The target was a LIM zinc-binding domain-containing protein from Digenea.

Target sequence: MPKTEKCVRCGKSVYANERMEAGDKIWHRLCFRCSVCDMSLNLNNYAQSDQILYCKKHYQENVLAKNTQTPI

Starting nanobody, numbered sequentially along the chain: QVQLVESGGGLVQAGGSLRLSCAASGYISSSNIFGWFRQAPGKEREGVAAMDYDGLVTLYADSVKGRFTISRDKGKNTVYLQMDSLKPEDTATYYCAARKYLGGEHSLRQWGQGTQVTVSS

Structure prediction before any mutation:
């Protein structure tokens, strides 16, 4: 029997018409959204860390900006 | 753990260009973020550029925007800093850095040993 793929964000089955593959992971197209502002994402405007998705703005602000601060 | 080794520094005249390389080894994953920092004598170390694992998002210090470009080659595990239109105030020791961002938190940074860039007028 074919094995059903699971969405990383919601854990539910993903079928072909709703399937999005990004970062070597499977998502529902409608679950492919920024975790901070909930905007819809696509392959040209997303970033991720682990299993959490961000738009470029929130990735830049929350992740990269803090990386450029005082060294430790 | 990630080990980082910088290269490509040197002496260059104002207006010139250099490309720094940072060879990365050890365990690297999509949670990694990479950056370049610099430290001039008598000054605190400052962030110059940063990027995500895939190179989809970058951030630059205002003083280098439009002149410096961070990038990386995943196949070679190498991070680059292309520095164009160099100015004497860019003179510093440049450090490659890596850390992870997991569960909303940054890990401690791993640092290279640094490479000297000197820009003469």
């Amino acid at each position: 029997m074919p094995k059903t793929e699971k969405c990383v964000r919601c854990g539910k089955s993903v079928y072909a018409n709703e399937r999005m593959e990004a970062g070597d992971k499977i998502w529902h197209r409608l679950c492919f959204r920024c975790s901070v502002c909930d905007m819809s994402l696509n392959l040209n405007n997303y970033a991720q860390s682990d299993q959490i998705l961000y738009c470029k703005k929130h990735y830049q602000e929350n992740v990269l900006a803090k990386n450029t601060q005082t060294p430790i | 753990q990630v080990q980082l080794v910088e290269s490509g520094g040197g002496l260059v005249q104002a207006g010139g260009s250099l490309r720094l390389s940072c060879a990365a080894s050890g365990y690297i994953s999509s949670s990694n973020i990479f950056g370049w920092f610099r430290q001039a004598p008598g000054k605190e170390r400052e962030g110059v550029a940063a990027m995500d694992y895939d190179g989809l998002v970058t951030l630059y210090a205002d003083s280098v925007k439009g002149r410096f470009t961070i990038s990386r080659d995943k196949g070679k595990n190498t991070v680059y800093l292309q520095m164009d239109s160099l100015k004497p105030e860019d003179t510093a020791t440049y450090y490659c850095a890596a850390r992870k961002y997991l569960g909303g938190e940054h890990s401690l940074r791993q640092w290279g040993q640094g490479t000297q860039v000197t820009v003469s007028s």

Nothing here was measured in an experiment: all structures and effects on binding are computational predictions.

## Variant 1: H106Y

H106Y, in the binder's CDR3, was predicted to leave binding about unchanged. Histidine had rested against target V63 and K66 and hydrogen-bonded to the V63 backbone. Tyrosine kept these contacts and also reached the backbone of target N67, but elsewhere the binder lost touch with target L64 through A50 and with P71 through R45. Gains and losses may have cancelled, and the starting design remained the current lead.

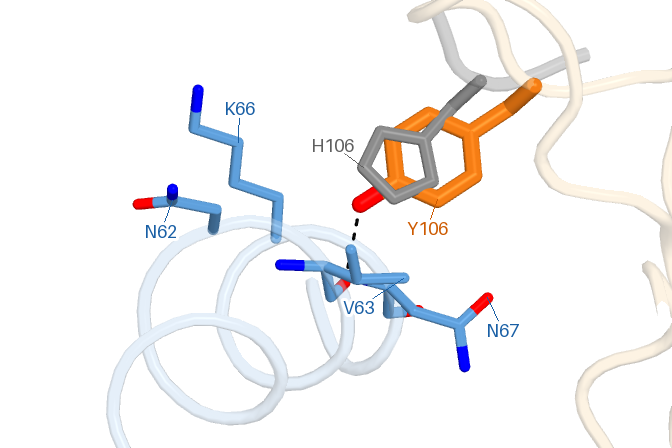
H106Y beside target V63, K66 and N67, with the old side chain in gray, the new one in orange and target residues in blue. Dashes in these pictures mark polar contacts in a single prediction; a bond that most other predictions lack is treated as absent in the text.

## Variant 2: A50G/R99S

The pair A50G/R99S was predicted to impair binding. Binder A50 in CDR2 had lain against target L64, and R99 in CDR3 against target N67. Both mutations shortened a contacting side chain, but the variant could not be placed reliably on the target, so its contacts were unknown. It was dropped.

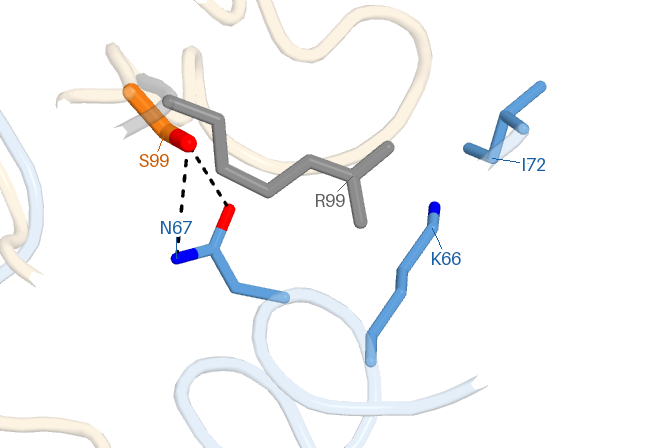
R99S near target K66, N67 and I72.

## Variant 3: S31L

S31L, in CDR1, was also predicted to impair binding. The binder's serine had only grazed target S49 and D50. No dependable complex emerged for leucine, though a larger, nonpolar side chain plausibly suited these polar neighbours poorly. Serine stayed.

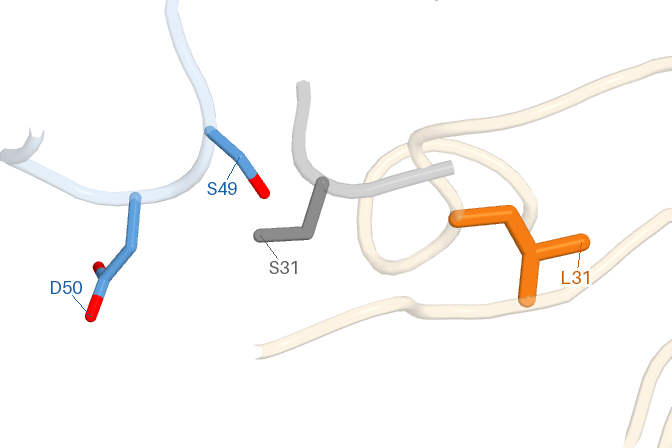
S31L, laid onto the earlier design's pose, near target S49 and D50.

## Variant 4: G35S/A50L

With G35S/A50L, binding was predicted to be severely impaired. Binder G35 in CDR1 had sat at the edge of contact with target N67, while A50 met target L64. Enlarging both may have crowded the interface, but the variant's placement was too uncertain to show this. Neither mutation was kept.

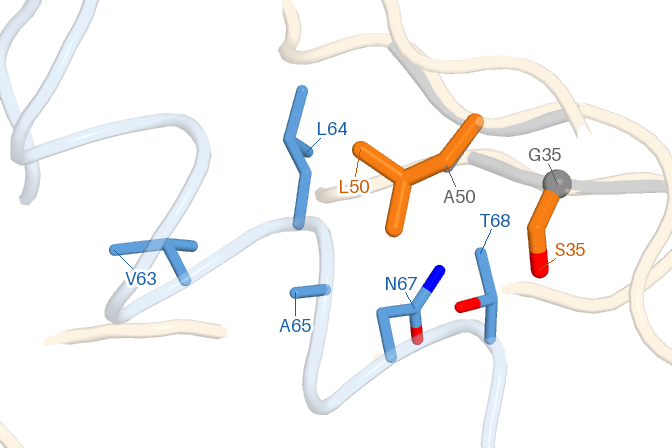
G35S/A50L, laid onto the earlier design's pose, near target V63, L64, N67 and T68.

## Variant 5: D52N/L102S

D52N/L102S made essentially no difference to predicted binding. At binder position 52 in CDR2, asparagine leaned on target Y59 as aspartate had. In CDR3, serine replaced leucine's nonpolar contact with target D50 by a hydrogen bond, a more natural pairing for a carboxylate. Binder D54 also bonded to target Y46, while the binder's A50 and R45 contacts disappeared. The current lead stood.

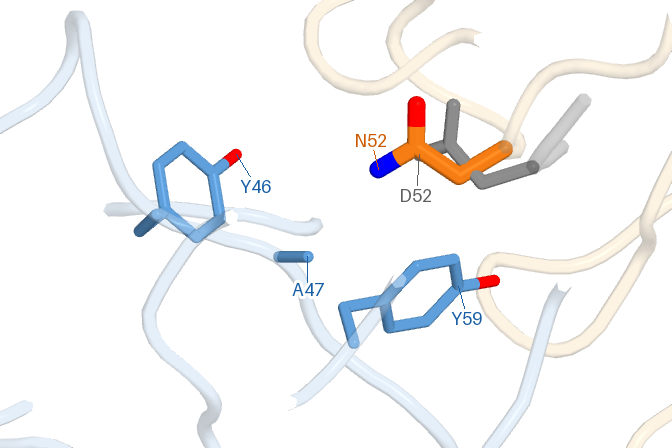
D52N near target Y46, A47 and Y59.

## Variant 6: I33Y/G35F

Two aromatic mutations in CDR1, I33Y/G35F, were predicted to impair binding sharply. Binder I33 had nestled against target V63, L64 and N67, with G35 just brushing N67. The rings may have been too bulky for this surface, although the variant gave no trustworthy pose to check. It was discarded.

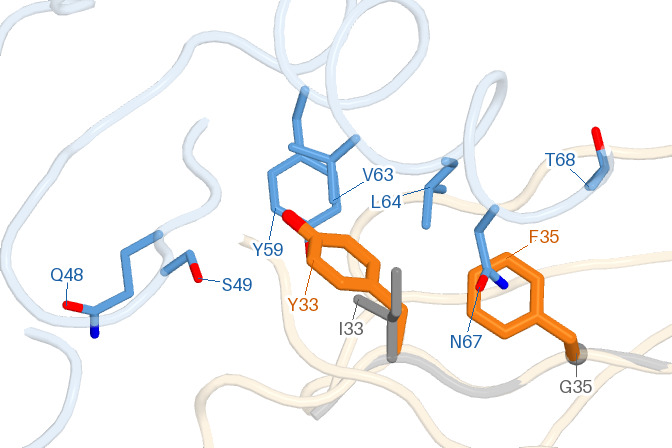
I33Y/G35F, laid onto the earlier design's pose, near target Y59, V63, L64 and N67.

## Variant 7: L102N/R109H

L102N/R109H, both in CDR3, was predicted to impair binding. Binder L102 had touched target D50, and R109 had hydrogen-bonded to the backbone of target N67 and T70. Histidine lacks arginine's reach, a possible cause, but the complex was uncertain and the two mutations could not be separated. The current lead was retained.

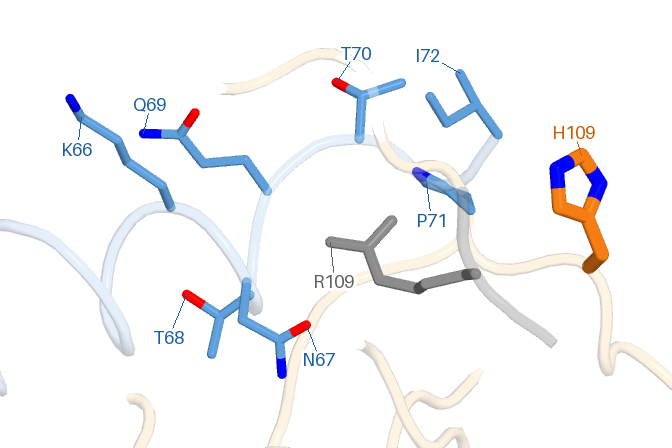
R109H, laid onto the earlier design's pose, near target N67, T70 and P71.

## Variant 8: R109K

On its own, R109K was predicted to impair binding, and again no reliable pose was found. Lysine preserved the positive charge, so charge alone appeared insufficient. The binder's arginine, with its longer reach and broad guanidinium group, was probably better able to span the backbone of target N67 and T70. It stayed.

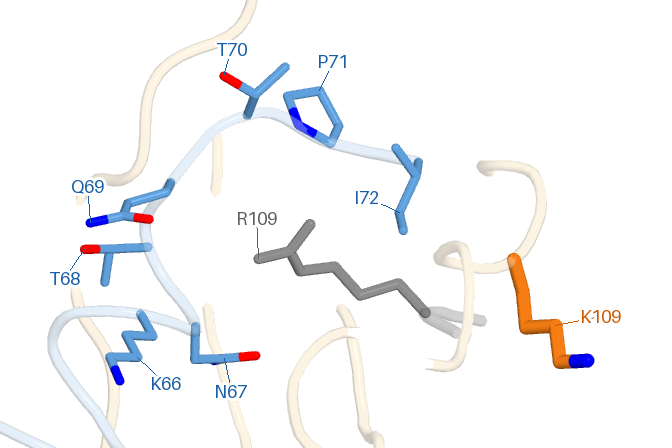
R109K, laid onto the earlier design's pose, near target N67, T70 and P71.

## Variant 9: S30H/D54N

S30H/D54N was predicted to improve binding. In CDR1, binder S30 had only skimmed target Q48, whereas histidine reached the target's G23–D24 loop and hydrogen-bonded to D24. In CDR2, D54 had lacked a steady partner, and asparagine bonded to target Y46. Binder S31 also gained a bond to the target D50 backbone, while framework contacts with target T68 and P71 fell away. Both mutations entered the current lead.

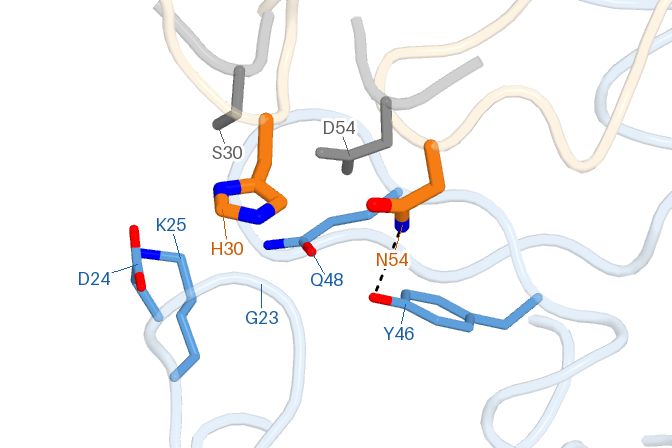
S30H/D54N near target G23, D24, Y46 and Q48.

## Variant 10: H106Y

In this background, H106Y was predicted to improve binding. Histidine already touched target V63, K66 and N67, and tyrosine added a hydrogen bond to the N67 backbone while keeping the one to V63. Binder H30 gained contact with target Q48, and I33 regained N67. The same mutation had been neutral earlier, so its value seemed to depend on the rest of the interface. It was carried forward.

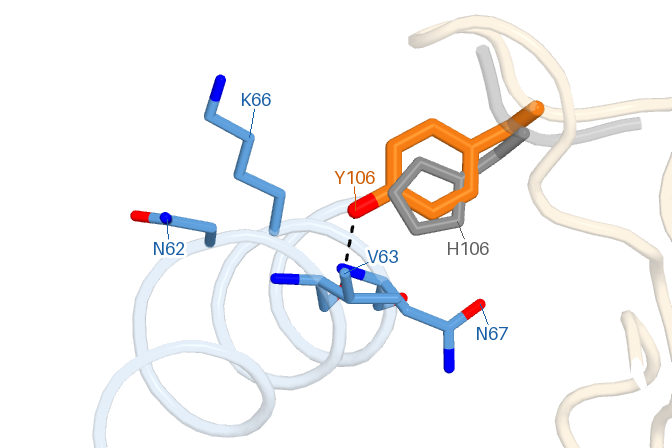
H106Y near target N62, V63, K66 and N67.

## Variant 11: N54D

The reversion N54D was predicted to impair binding. Either side chain at this binder position hydrogen-bonded to target Y46, so the contacts did not explain the difference. One possibility was that a charged carboxylate paid more than a neutral amide for giving up its surrounding water. N54 remained.

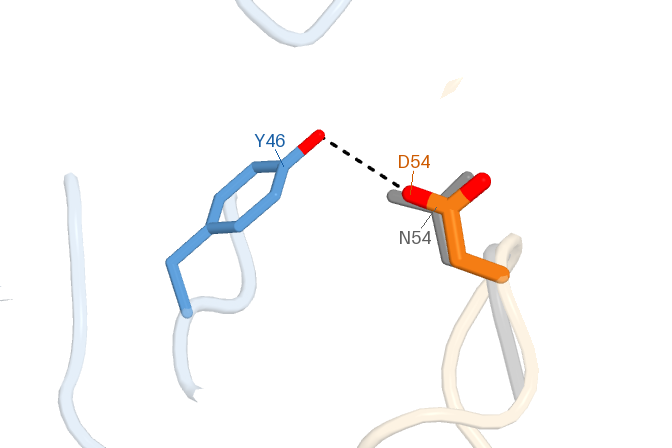
N54D beside target Y46.

## Variant 12: R99S/Y106F

For R99S/Y106F, the prediction was impaired binding. Serine at binder position 99 still hydrogen-bonded to target N67 but lost arginine's broader contact with it. Phenylalanine stayed against target K66 and N67, yet without the hydroxyl it made no bonds to the V63 and N67 backbone, and it no longer touched V63. Either loss could have mattered, and the variant was set aside.

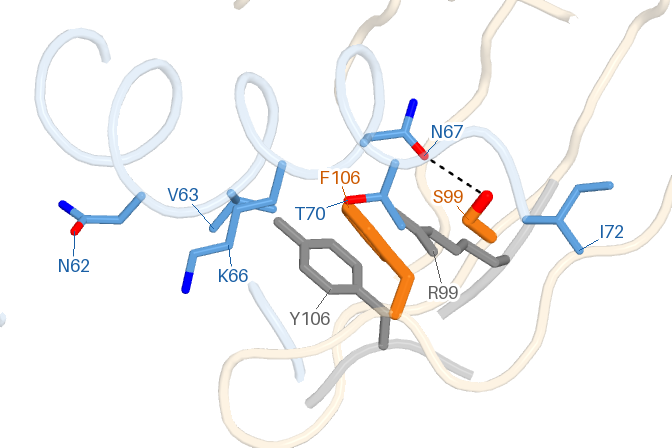
R99S/Y106F near target V63, K66, N67 and I72.

## Variant 13: A50S/L102S

A50S/L102S was predicted to improve binding. Binder position 50 made only glancing contact with target L64 and N67, before and after. The clearer change was around target D50, where binder S102 replaced leucine's contact with a hydrogen bond, and S31 and the G103 backbone also bonded to that aspartate. This polar cluster was a plausible source of the gain, though L102S was never tested alone. Both serines joined the current lead.

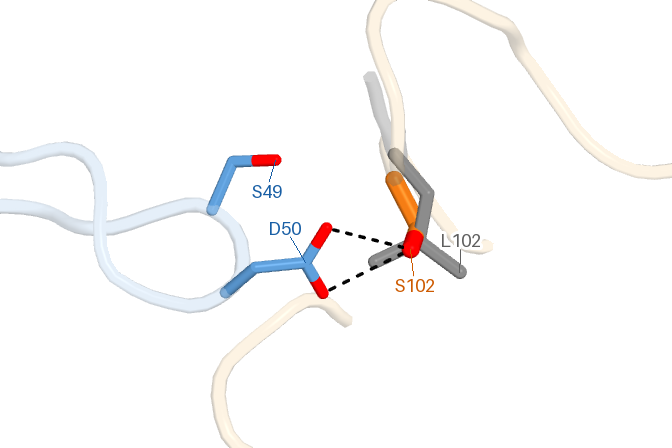
L102S beside target S49 and D50.

## Variant 14: S102R/Y106D

A large impairment of binding was predicted for S102R/Y106D. Arginine might have seemed a good partner for target D50, but it hardly reached that residue, and the bonds from binder S102 and S31 to its side chain were lost. Aspartate at binder position 106 held none of tyrosine's contacts with target V63, K66 and N67. With both patches disrupted, neither mutation could be singled out, and neither was kept.

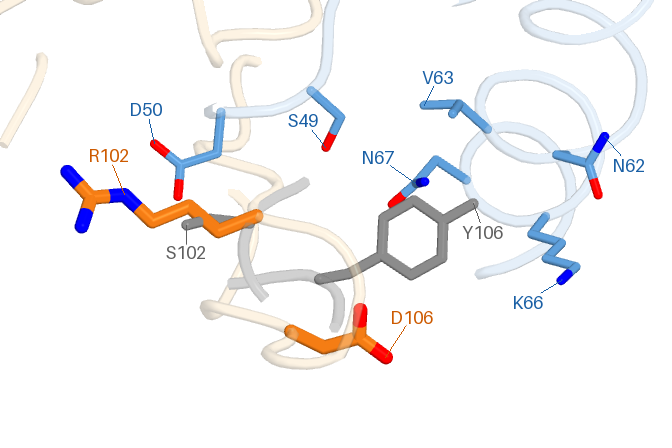
S102R/Y106D near target S49, D50, V63, K66 and N67.

## Variant 15: L56V/R99Q

L56V/R99Q was predicted to improve binding. In CDR2, leucine had lain against target N44 and Y46, and the smaller valine met N45 instead, while binder N54 shifted its bond to the Y46 backbone. Glutamine at binder position 99 kept a hydrogen bond to target N67 but gave up arginine's bonds to the N67 and I72 backbone. Binder Y106 lost its N67 bond too. The contacts therefore did not readily explain the gain. This variant became the current lead.

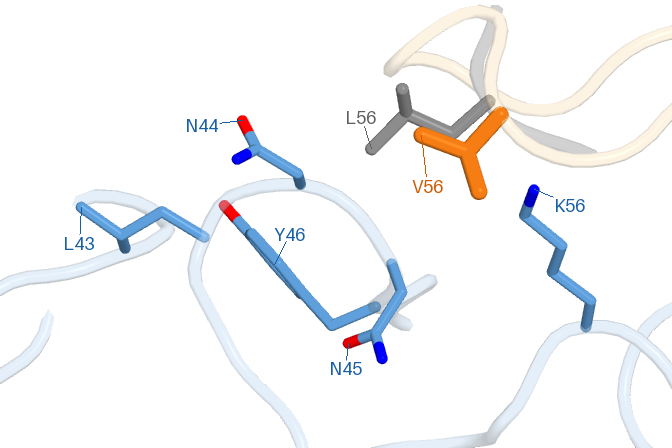
L56V near target N44, N45 and Y46.

## Variant 16: H30S/D52N

H30S/D52N was predicted to impair binding greatly. Serine at binder position 30 lost histidine's hold on target G23 and D24 and only brushed Q48. Binder N52 kept contact with target Y59 but not A47. Since D52N had appeared in a neutral variant earlier, losing histidine was the likelier cause, though the backgrounds differed. The current lead was unchanged.

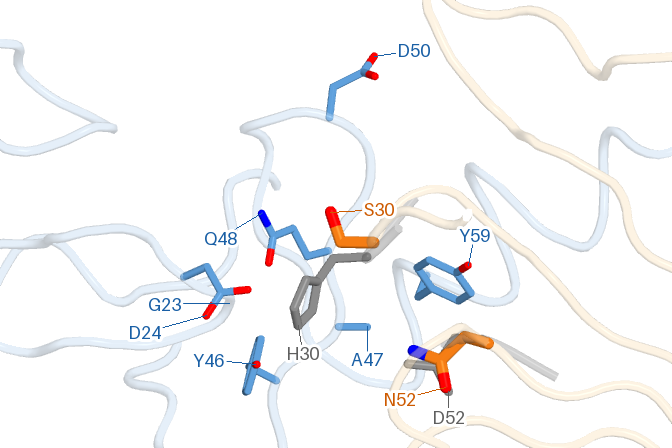
H30S/D52N near target G23, D24, A47, Q48 and Y59.

## Variant 17: H30Q/M51F

H30Q/M51F was likewise predicted to impair binding severely. Although glutamine can donate hydrogen bonds, at binder position 30 it kept no steady contact with target G23, D24 or Q48. Position 51 in CDR2 only grazed target L64 with either side chain. This again pointed to H30, although phenylalanine could have disturbed the binder internally. The variant was not kept.

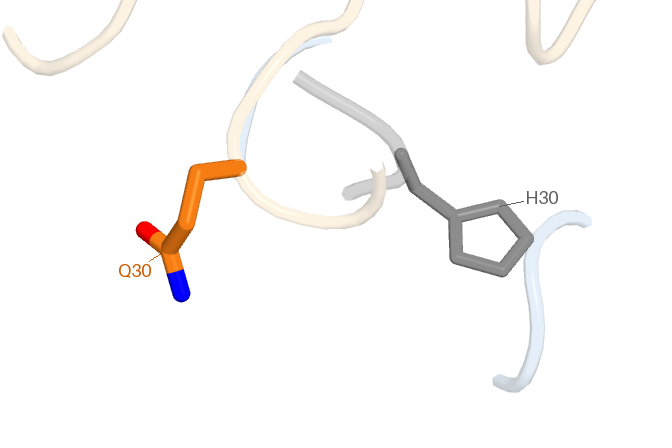
H30Q, with the old binder laid onto the new pose and no target residue close enough to be drawn.

## The resulting design

The best design overall was variant 15, carrying S30H/A50S/D54N/L56V/R99Q/L102S/H106Y. It was predicted to bind far better than the starting nanobody, with a confidently modelled interface.

Final sequence: QVQLVESGGGLVQAGGSLRLSCAASGYISHSNIFGWFRQAPGKEREGVASMDYNGVVTLYADSVKGRFTISRDKGKNTVYLQMDSLKPEDTATYYCAAQKYSGGEYSLRQWGQGTQVTVSS

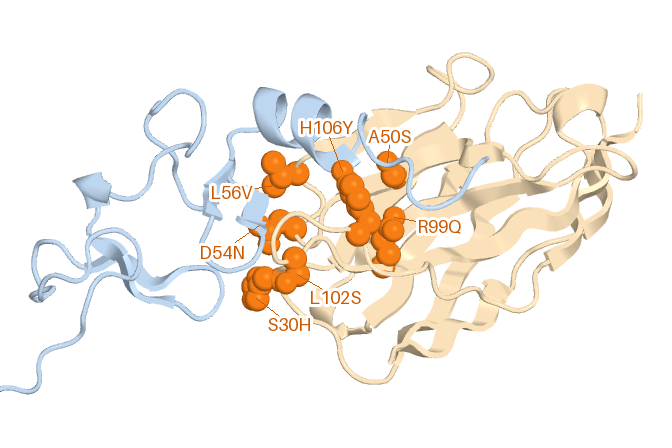
The whole final complex, with the target in pale blue, the binder in pale orange and side chains that differ from the start as orange spheres.

## What this target wants

The predictions favored a largely nonpolar centre surrounded by hydrogen bonds. Binder I33, V57, L59 and Y101 covered the target's helical surface around Y59, Q60, V63 and L64, and the binder T58 backbone bonded to target Q60. Of these positions, only 33 was varied, so the others were supported by their contacts alone.

Around that centre, the predictions favored histidine at binder position 30 for the target's G23–D24 loop, neutral asparagine at 54 for target Y46, and serines at 31 and 102 for target D50. They also favored tyrosine at binder position 106 against target V63 and N67, once H30 and N54 were present, and arginine at 109 for the target backbone near T70. Binder S50, V56 and Q99 belonged to improved variants, but none was tested alone.

The predictions argued against leucine at binder position 31, aspartate at 54 and even the conservative lysine at 109. With less certainty, because the mutations came in pairs, they disfavored bulky side chains at 33, 35 and 50, serine at 99, arginine at 102, phenylalanine or aspartate at 106, and replacing H30.